Student: The target is bacterial small ribosomal subunit protein bS6: MRNYELAYILDPELDEQSLAALEERIKGWIESTGGKIKTIDNWGKRRLAYPIKKRNDGYYYFVQIEIPPQAGVMIERDLRLSEQVLRFLISLQESV

The starting antibody Fv, numbered sequentially along each chain, is: VH: EVTLKESGPALVKPTQTLTLTCTFSGFSLSTKDSHFGWIRQPPGKALEWLANIFEKDKKRYNPSLKNRLTISKDTSKNQVVLTMTNMDPVDTATYYCAREDNDYPGVWGQGTMVTVSS VL: DIQMTQSPSSLSASVGDRVTITCLASEDFLVNVAWYQQKPGKAPKLLIYAAHYLQSGVPSRFSGSGSGTDYTLTISSLQPEDFATYYCQQDFIGLWTFGGGTKVEIK

Computed backbone of the complex, before any changes:
């Protein structure tokens, strides 16, 4: 188990119900690997520096996760297949 | 015209905590969507990003240093403050503050040199 | 980890030459890239943002291009005042990464 940050940007055209459903699906993808969600930092809707999938805004999330080896590849695959996920990044969080 | 000026100690001993202040001239910090960051440059070396602060007090830190860094705004003093704990000689660098312009640091202070030695 | 690999690390060129500096991102995140000029003893100056757009007050001989993982800064006709170190910088979801720099020397 290692600590990572999962950052993602979601489609701003989602209504509240669809957004909540997608948020729950993403949590499910993380937990299905045996991973744990430590914190979720929701930045809300922010303007993009450039358009992504013809969107000028997105919902920004920064999530601290603890996941087993190789879980990152599986989580990335699930995020990549979702059209409503505009961008994502999983970054290793170095501990001192 | 907006200008930025870094201030803080020029010399810090190992293990001490560094506090740097970026003071803005010309305008108030309370503009919507104003974002600020700290970048350092060891002598003769490349630029290294440290931390950003965004609207609604949202913050981002360089992952390799985040256990040591705290960034904050002091709106009443028109300042952005960086704190870095447990200083080491490898942290010797020029420290810059910058304001985002189109999501990039477009306006930079002149920098302040911080030397870490006993 | 996201890395920006900048090349060359240094180059020598004559006034009037076309100069090209390359920056490679370690991953294709459809990232936004900026370019900076830094002269000795001075703070960096933003030249290009969003890979292609010229910052206000920057001469038109500077241009940026690229997409995906490959980005390029071009100086179409090098001038004596362009002697400096150049940095690329990537912004990915609030994570800034700088390239290692390219020192341009006029010969």
């Amino acid at each position: 188990m290692r600590n990572y940050e999962l950052a993602y940007i979601l489609d701003p055209e989602l209504d509240e119900q669809s957004l909540a459903a997608l948020e729950e699906r993403i949590k499910g993808w993380i937990e299905s690997t045996g991973g744990k969600i430590k914190t979720i930092d929701n930045w809300g809707k922010r303007r993009l520096a450039y358009p992504i999938k013809k969107r000028n805004d997105g919902y920004y999330y920064f999530v601290q996760i603890e996941i087993p080896p190789q879980a990152g590849v599986m989580i990335e695959r699930d995020l990549r297949l979702s059209e409503q996920v505009l961008r994502f990044l999983i970054s290793l969080q170095e501990s001192v | 015209e907006v200008t930025l000026k870094e201030s803080g100690p020029a010399l810090v001993k190992p293990t001490q905590t560094l506090t740097l202040t970026c003071t803005f001239s010309g305008f108030s910090l309370s503009t919507k969507d104003s974002h600020f960051g700290w970048i350092r440059q060891p002598p003769g070396k490349a630029l290294e990003w440290l931390a950003n602060i965004f609207e609604k007090d949202k913050k981002r830190y360089n992952p390799s240093l985040k256990n040591r860094l705290t960034i904050s705004k002091d709106t009443s003093k028109n300042q952005v403050v960086l704190t870095m704990t447990n200083m080491d000689p490898v942290d010797t660098a020029t420290y810059y503050c910058a304001r985002e312009d189109n999501d990039y640091p477009g306006v930079w202070g002149q920098g302040t040199m911080v030397t870490v030695s006993s | 980890d996201i890395q920006m690999t900048q090349s060359p690390s240094s180059l020598s060129a004559s006034v009037g030459d076309r100069v090209t500096i390359t920056c490679l991102a370690s991953e294709d995140f459809l990232v936004n890239v900026a370019w900076y000029q830094q002269k000795p003893g001075k703070a960096p100056k933003l030249l290009i943002y969003a890979a292609h757009y010229l910052q206000s007050g920057v001469p038109s001989r500077f241009s940026g291009s690229g997409s995906g993982t490959d980005y390029t800064l071009t100086i179409s006709s090098l001038q004596p005042e362009d002697f400096a170190t150049y940095y690329c910088q990537q912004d990915f979801i609030g994570l800034w990464t700088f390239g290692g720099g390219t020192k341009v020397e006029i010969k």

Tutor: All structures and outcomes here are computed predictions, untested by experiment.

Student: What do heavy-chain H:D103T and light-chain L:F29I do together?

Tutor: They are predicted to be harmless but no help, so the baseline stays. H:T103 rests on target A49 as aspartate did, while L:I29 loses a backbone hydrogen bond to target R87. Contacts with target Y50 also go, perhaps offset by new ones with target R46.

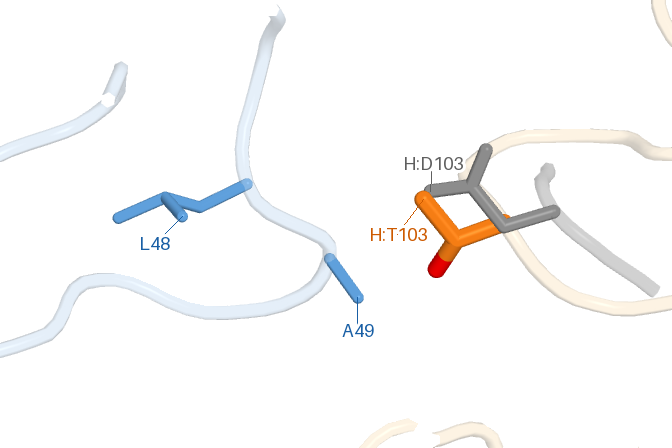
H:D103T beside target L48 and A49, with the old side chain gray, the new one orange and target residues blue. Throughout, dashed lines are the polar contacts of just the one model drawn; only those that persist from model to model count as bonds in the text.

Student: What about H:K58I with L:F29V?

Tutor: This variant underperforms badly in silico. H:K58 forms a salt bridge with target D41 and lies against target W43, and isoleucine cannot supply that charge. The variant has no reliable pose, however, so neither replacement can be singled out.

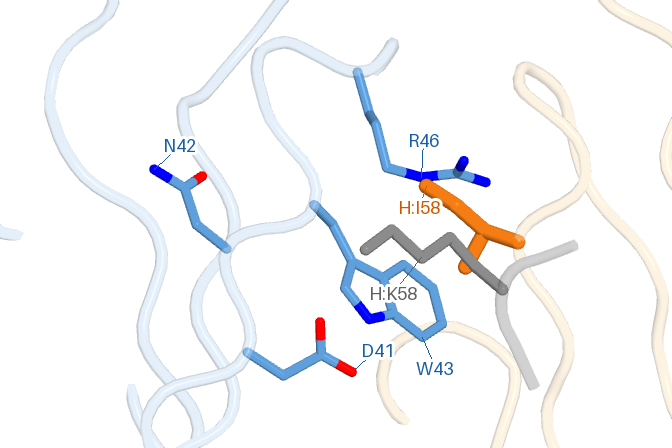
H:K58I with target D41, N42, W43 and R46.

Student: And H:F54V with H:D103Y?

Tutor: The predicted effect is negative. In the baseline, H:F54 touches target W43 and H:D103 touches target A49. One side chain shrinks and the other grows, but the resulting complex is too uncertain to explain the setback.

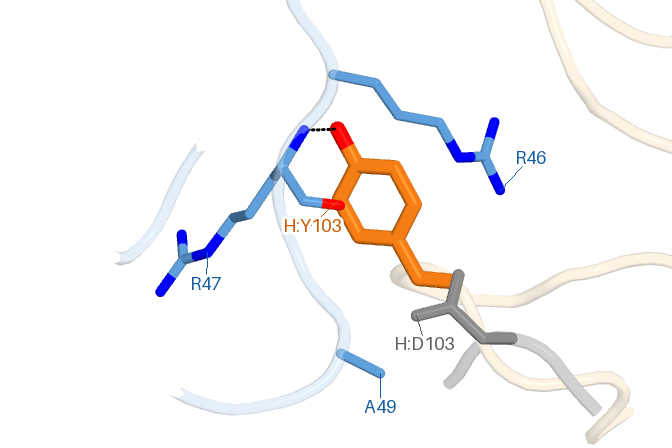
H:D103Y with target R46, R47 and A49.

Student: How does H:D103Q fare with L:V31Y?

Tutor: The pair is predicted to be helpful, and both enter the baseline. H:Q103 keeps the contact with target A49 and, being longer, reaches the backbone of target R47 for a hydrogen bond. L:Y31 packs against target Y50, where valine made a backbone hydrogen bond. Either change could account for the gain.

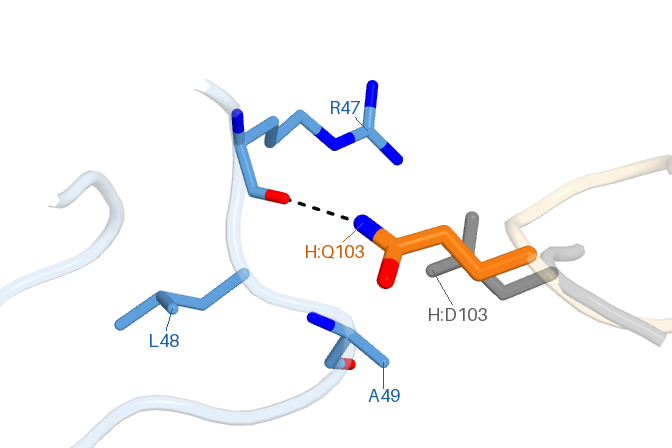
H:D103Q with target R47, L48 and A49.

Student: What does H:F54Y do alone?

Tutor: It outperforms the baseline in silico and is kept. The ring stays on target W43 but leaves target R46. Meanwhile, H:Q103 shifts its hydrogen bond to the backbone of target A49, and L:L95 meets target L89. The added hydroxyl has no evident partner, so the benefit may be indirect.

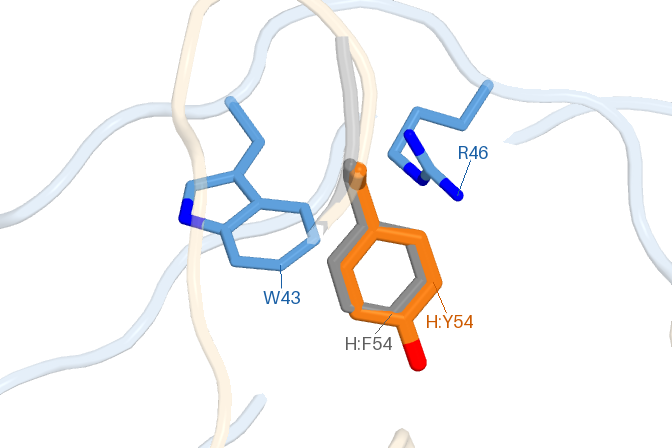
H:F54Y with target W43 and R46.

Student: What happens with L:L30D?

Tutor: The predicted effect is neutral, and leucine stays. It packs against target I52 and R87, whereas aspartate forms a salt bridge with that arginine. The charge pairing seems to repay roughly what the lost packing costs.

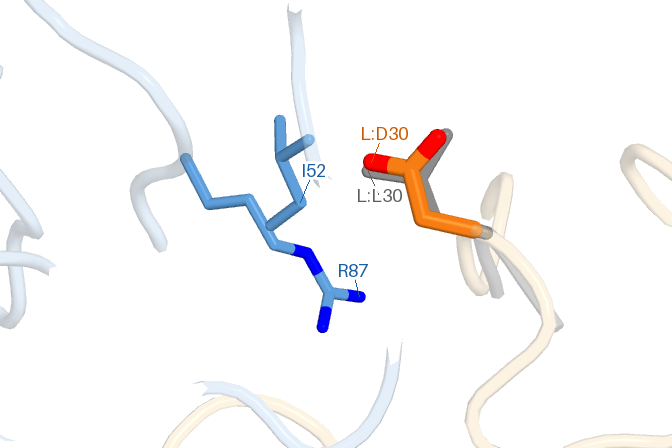
L:L30D with target I52 and R87.

Student: And H:K58W together with L:F92E?

Tutor: That is predicted to be very harmful. H:W58 still touches target W43 but gives up the salt bridge to target D41. L:E92 stays against target L89 and pairs with target R87, on which phenylalanine rested. The new salt bridge apparently cannot offset the loss of the lysine, the ring, or both.

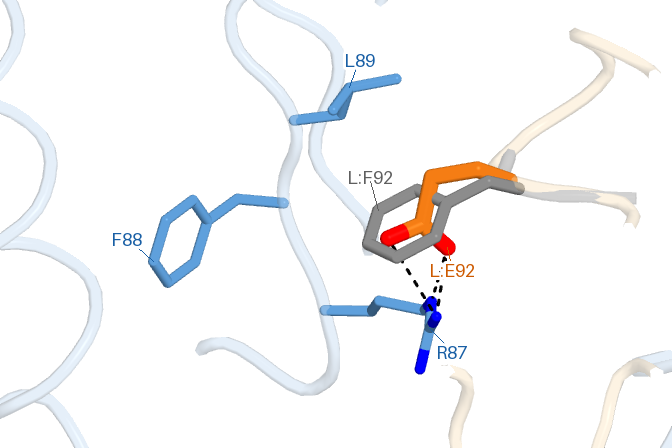
L:F92E with target R87, F88 and L89.

Student: What does H:Y54W give?

Tutor: A strongly negative predicted effect. Tryptophan keeps the contact with target W43 and adds target R46, while L:L95 comes off target L89. These contacts hardly explain so large a drop, though the double ring may be too bulky here.

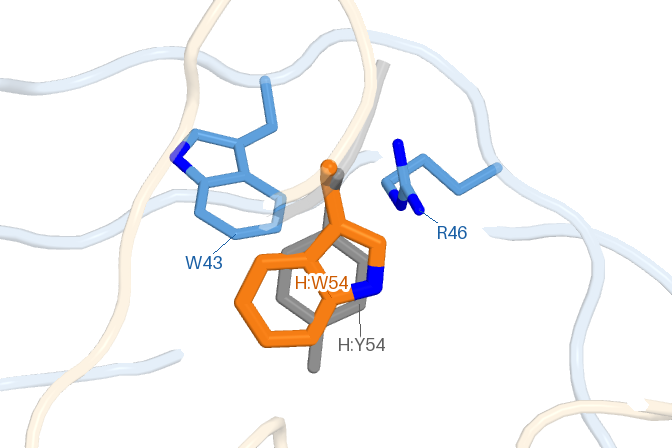
H:Y54W with target W43 and R46.

Student: How about L:D28E with L:L30V?

Tutor: The variant underperforms in silico. L:E28 loses the backbone hydrogen bond to target R87. Where leucine packed against target I52 and R87, the shorter L:V30 only grazes target Y50 and R87. Although both replacements preserve chemical character, together they seem to loosen this loop's fit.

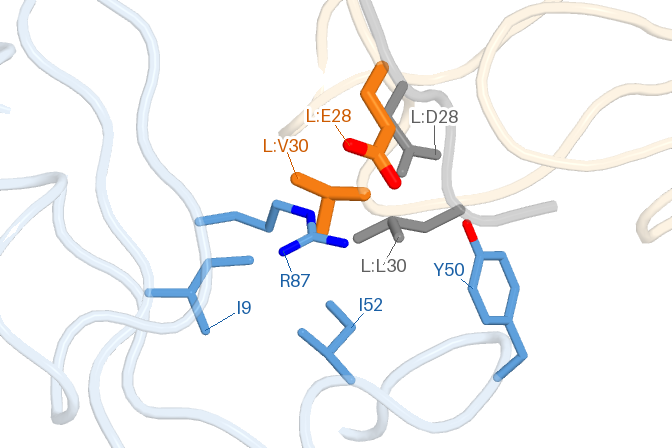
L:L30V and L:D28E with target I9, Y50, I52 and R87, the old binder overlaid on the new pose.

Student: What comes of H:Y54G with L:F92S?

Tutor: The pair is predicted to be severely harmful. Glycine has no side chain to lay against target W43. L:S92 merely brushes target L89, whereas phenylalanine covered both it and target R87. New hydrogen bonds appear elsewhere, but they apparently cannot make up for removing two aromatic surfaces.

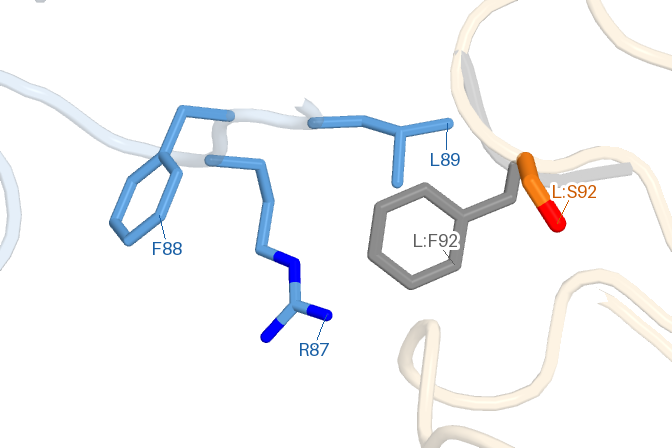
L:F92S with target R87, F88 and L89.

Student: And H:K59I with L:I93W?

Tutor: Here the predicted effect is negative. H:K59 hardly reaches target W43, and isoleucine is no different. L:I93 nestles among target A7, I9, Y60, F62, R87 and F88, and tryptophan adds target Y8 and L89. However, L:I2, L:L30 and L:F92 each lose packing, suggesting that the larger side chain displaces its neighbours.

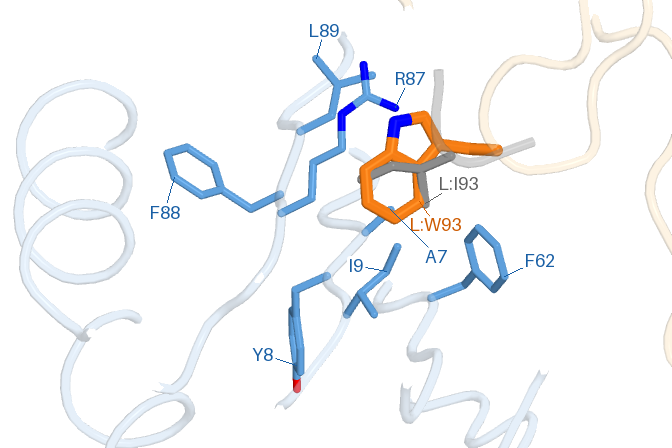
L:I93W with target A7, Y8, I9, F62, R87, F88 and L89.

Student: What is the result of H:Y54I?

Tutor: It underperforms by a wide margin in silico. Isoleucine touches target W43 just as tyrosine does, so the contacts alone give no reason. With tryptophan also faring poorly, I infer that a single flat ring suits this site better than a branched chain or a larger ring system.

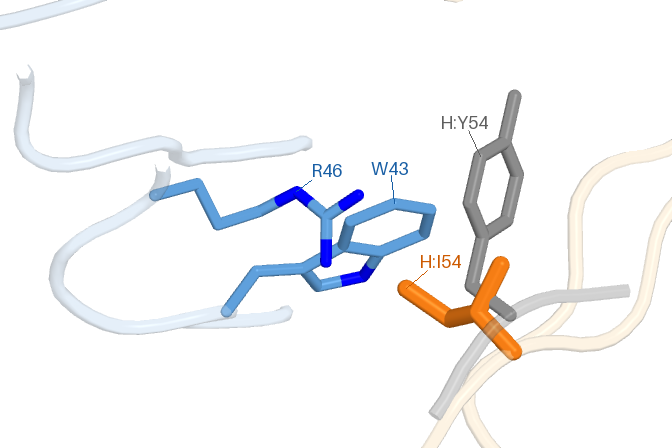
H:Y54I with target W43 and R46.

Student: What about L:D28L?

Tutor: It is predicted to be harmful. The backbone hydrogen bond to target R87 survives, so no lost contact explains this. Possibly a small acidic residue suits a spot near arginine better than a greasy one.

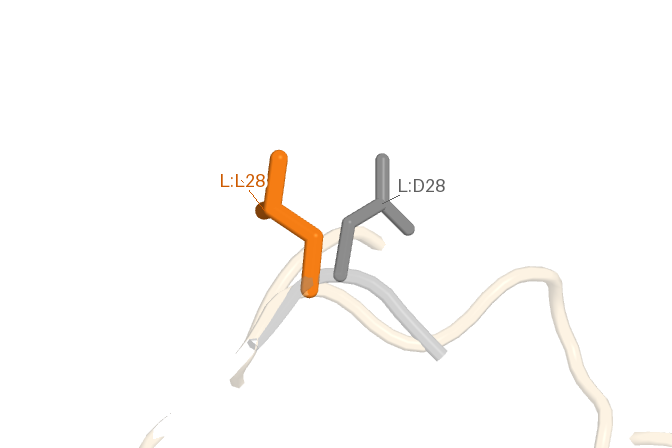
L:D28L, with no target residue near enough to be drawn.

Student: And H:E55W?

Tutor: Its predicted effect is negative. Glutamate forms a salt bridge with target R46, while tryptophan finds no lasting contact. Since this replacement comes alone, the missing charge pair is the likely cause.

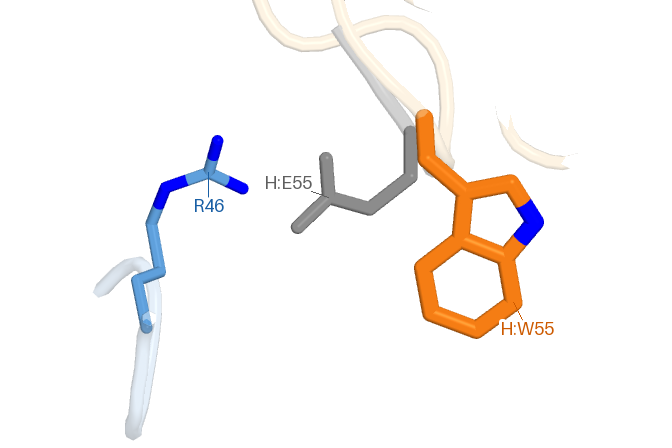
H:E55W with target R46.

Student: How does H:K58R do with L:G94L?

Tutor: This variant far outperforms the baseline in silico and takes its place. H:R58 trades the salt bridge with target D41 for hydrogen bonds to the backbone of target N42 and W43, still lying against that tryptophan. L:G94 had no stable contact, but leucine reaches target W43, Y60 and F62. Covering this aromatic patch plausibly helps, though the two contributions cannot be separated.

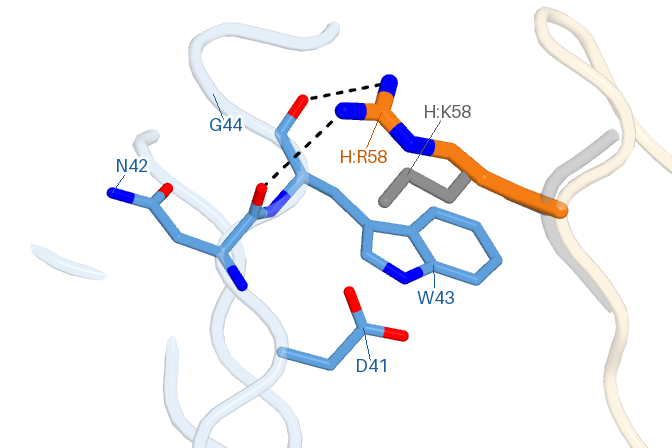
H:K58R with target D41, N42, W43 and G44.

Student: What does L:A51I do?

Tutor: It is predicted to be harmful, so alanine stays. Neither side chain holds a contact with the target, yet the neighbouring loop changes partners. L:L30 and L:N32 gain contacts with target Y50, while L:D28 and L:F29 lose their backbone hydrogen bonds to target R87. The extra bulk may push that loop into a less favourable position.

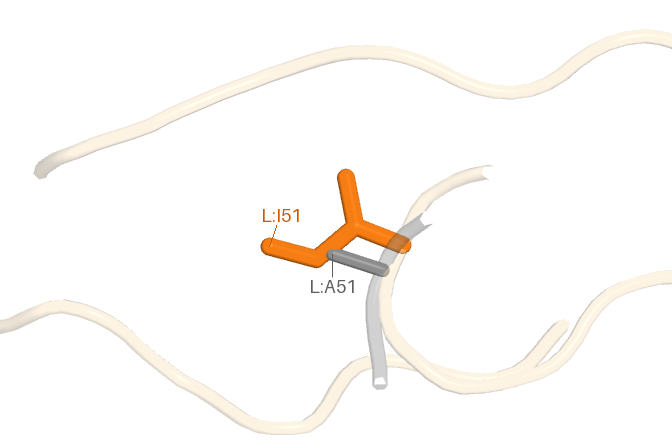
L:A51I, with no target residue near enough to be drawn.

Student: Which design is best overall?

Tutor: The one carrying H:F54Y, H:K58R, H:D103Q, L:V31Y and L:G94L. It greatly outperforms the start in silico, and its interface is confidently predicted: VH: EVTLKESGPALVKPTQTLTLTCTFSGFSLSTKDSHFGWIRQPPGKALEWLANIYEKDRKRYNPSLKNRLTISKDTSKNQVVLTMTNMDPVDTATYYCAREDNQYPGVWGQGTMVTVSS VL: DIQMTQSPSSLSASVGDRVTITCLASEDFLYNVAWYQQKPGKAPKLLIYAAHYLQSGVPSRFSGSGSGTDYTLTISSLQPEDFATYYCQQDFILLWTFGGGTKVEIK

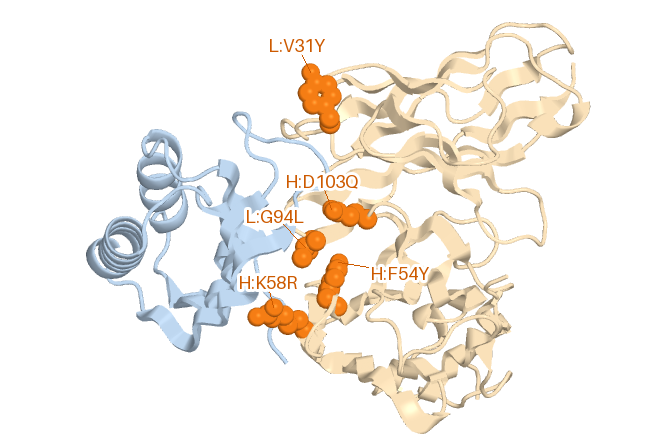
The whole final complex, with the target pale blue, the binder pale orange and side chains that differ from the start as orange spheres.

Student: So what does this target want from a binder?

Tutor: The predictions favor well-fitted hydrophobic cover for its strands. That means L:I93 on the patch around target I9 and F62, L:F92 over target R87 and L89, and a single aromatic ring, preferably H:Y54, against target W43. L:L94 extends this cover, though its benefit is seen only together with H:R58 and its bonds to the target backbone.

Around that core, they favor opposite charges, with H:E55 facing target R46. H:R60 likewise pairs with target E5, but is never varied. On the target's loop, polar H:Q103 and aromatic L:Y31 are favored as a pair, meeting target A49 and Y50. Near target R87, L:D28 is best retained, while L:L30 tolerates aspartate.

The predictions argue against stripping out the aromatic rings, swapping H:E55 or L:D28 for hydrophobic residues, and adding bulk at L:A51. Every variant that introduces tryptophan underperforms in silico, even when it touches more of the target, so fit appears to matter more than size.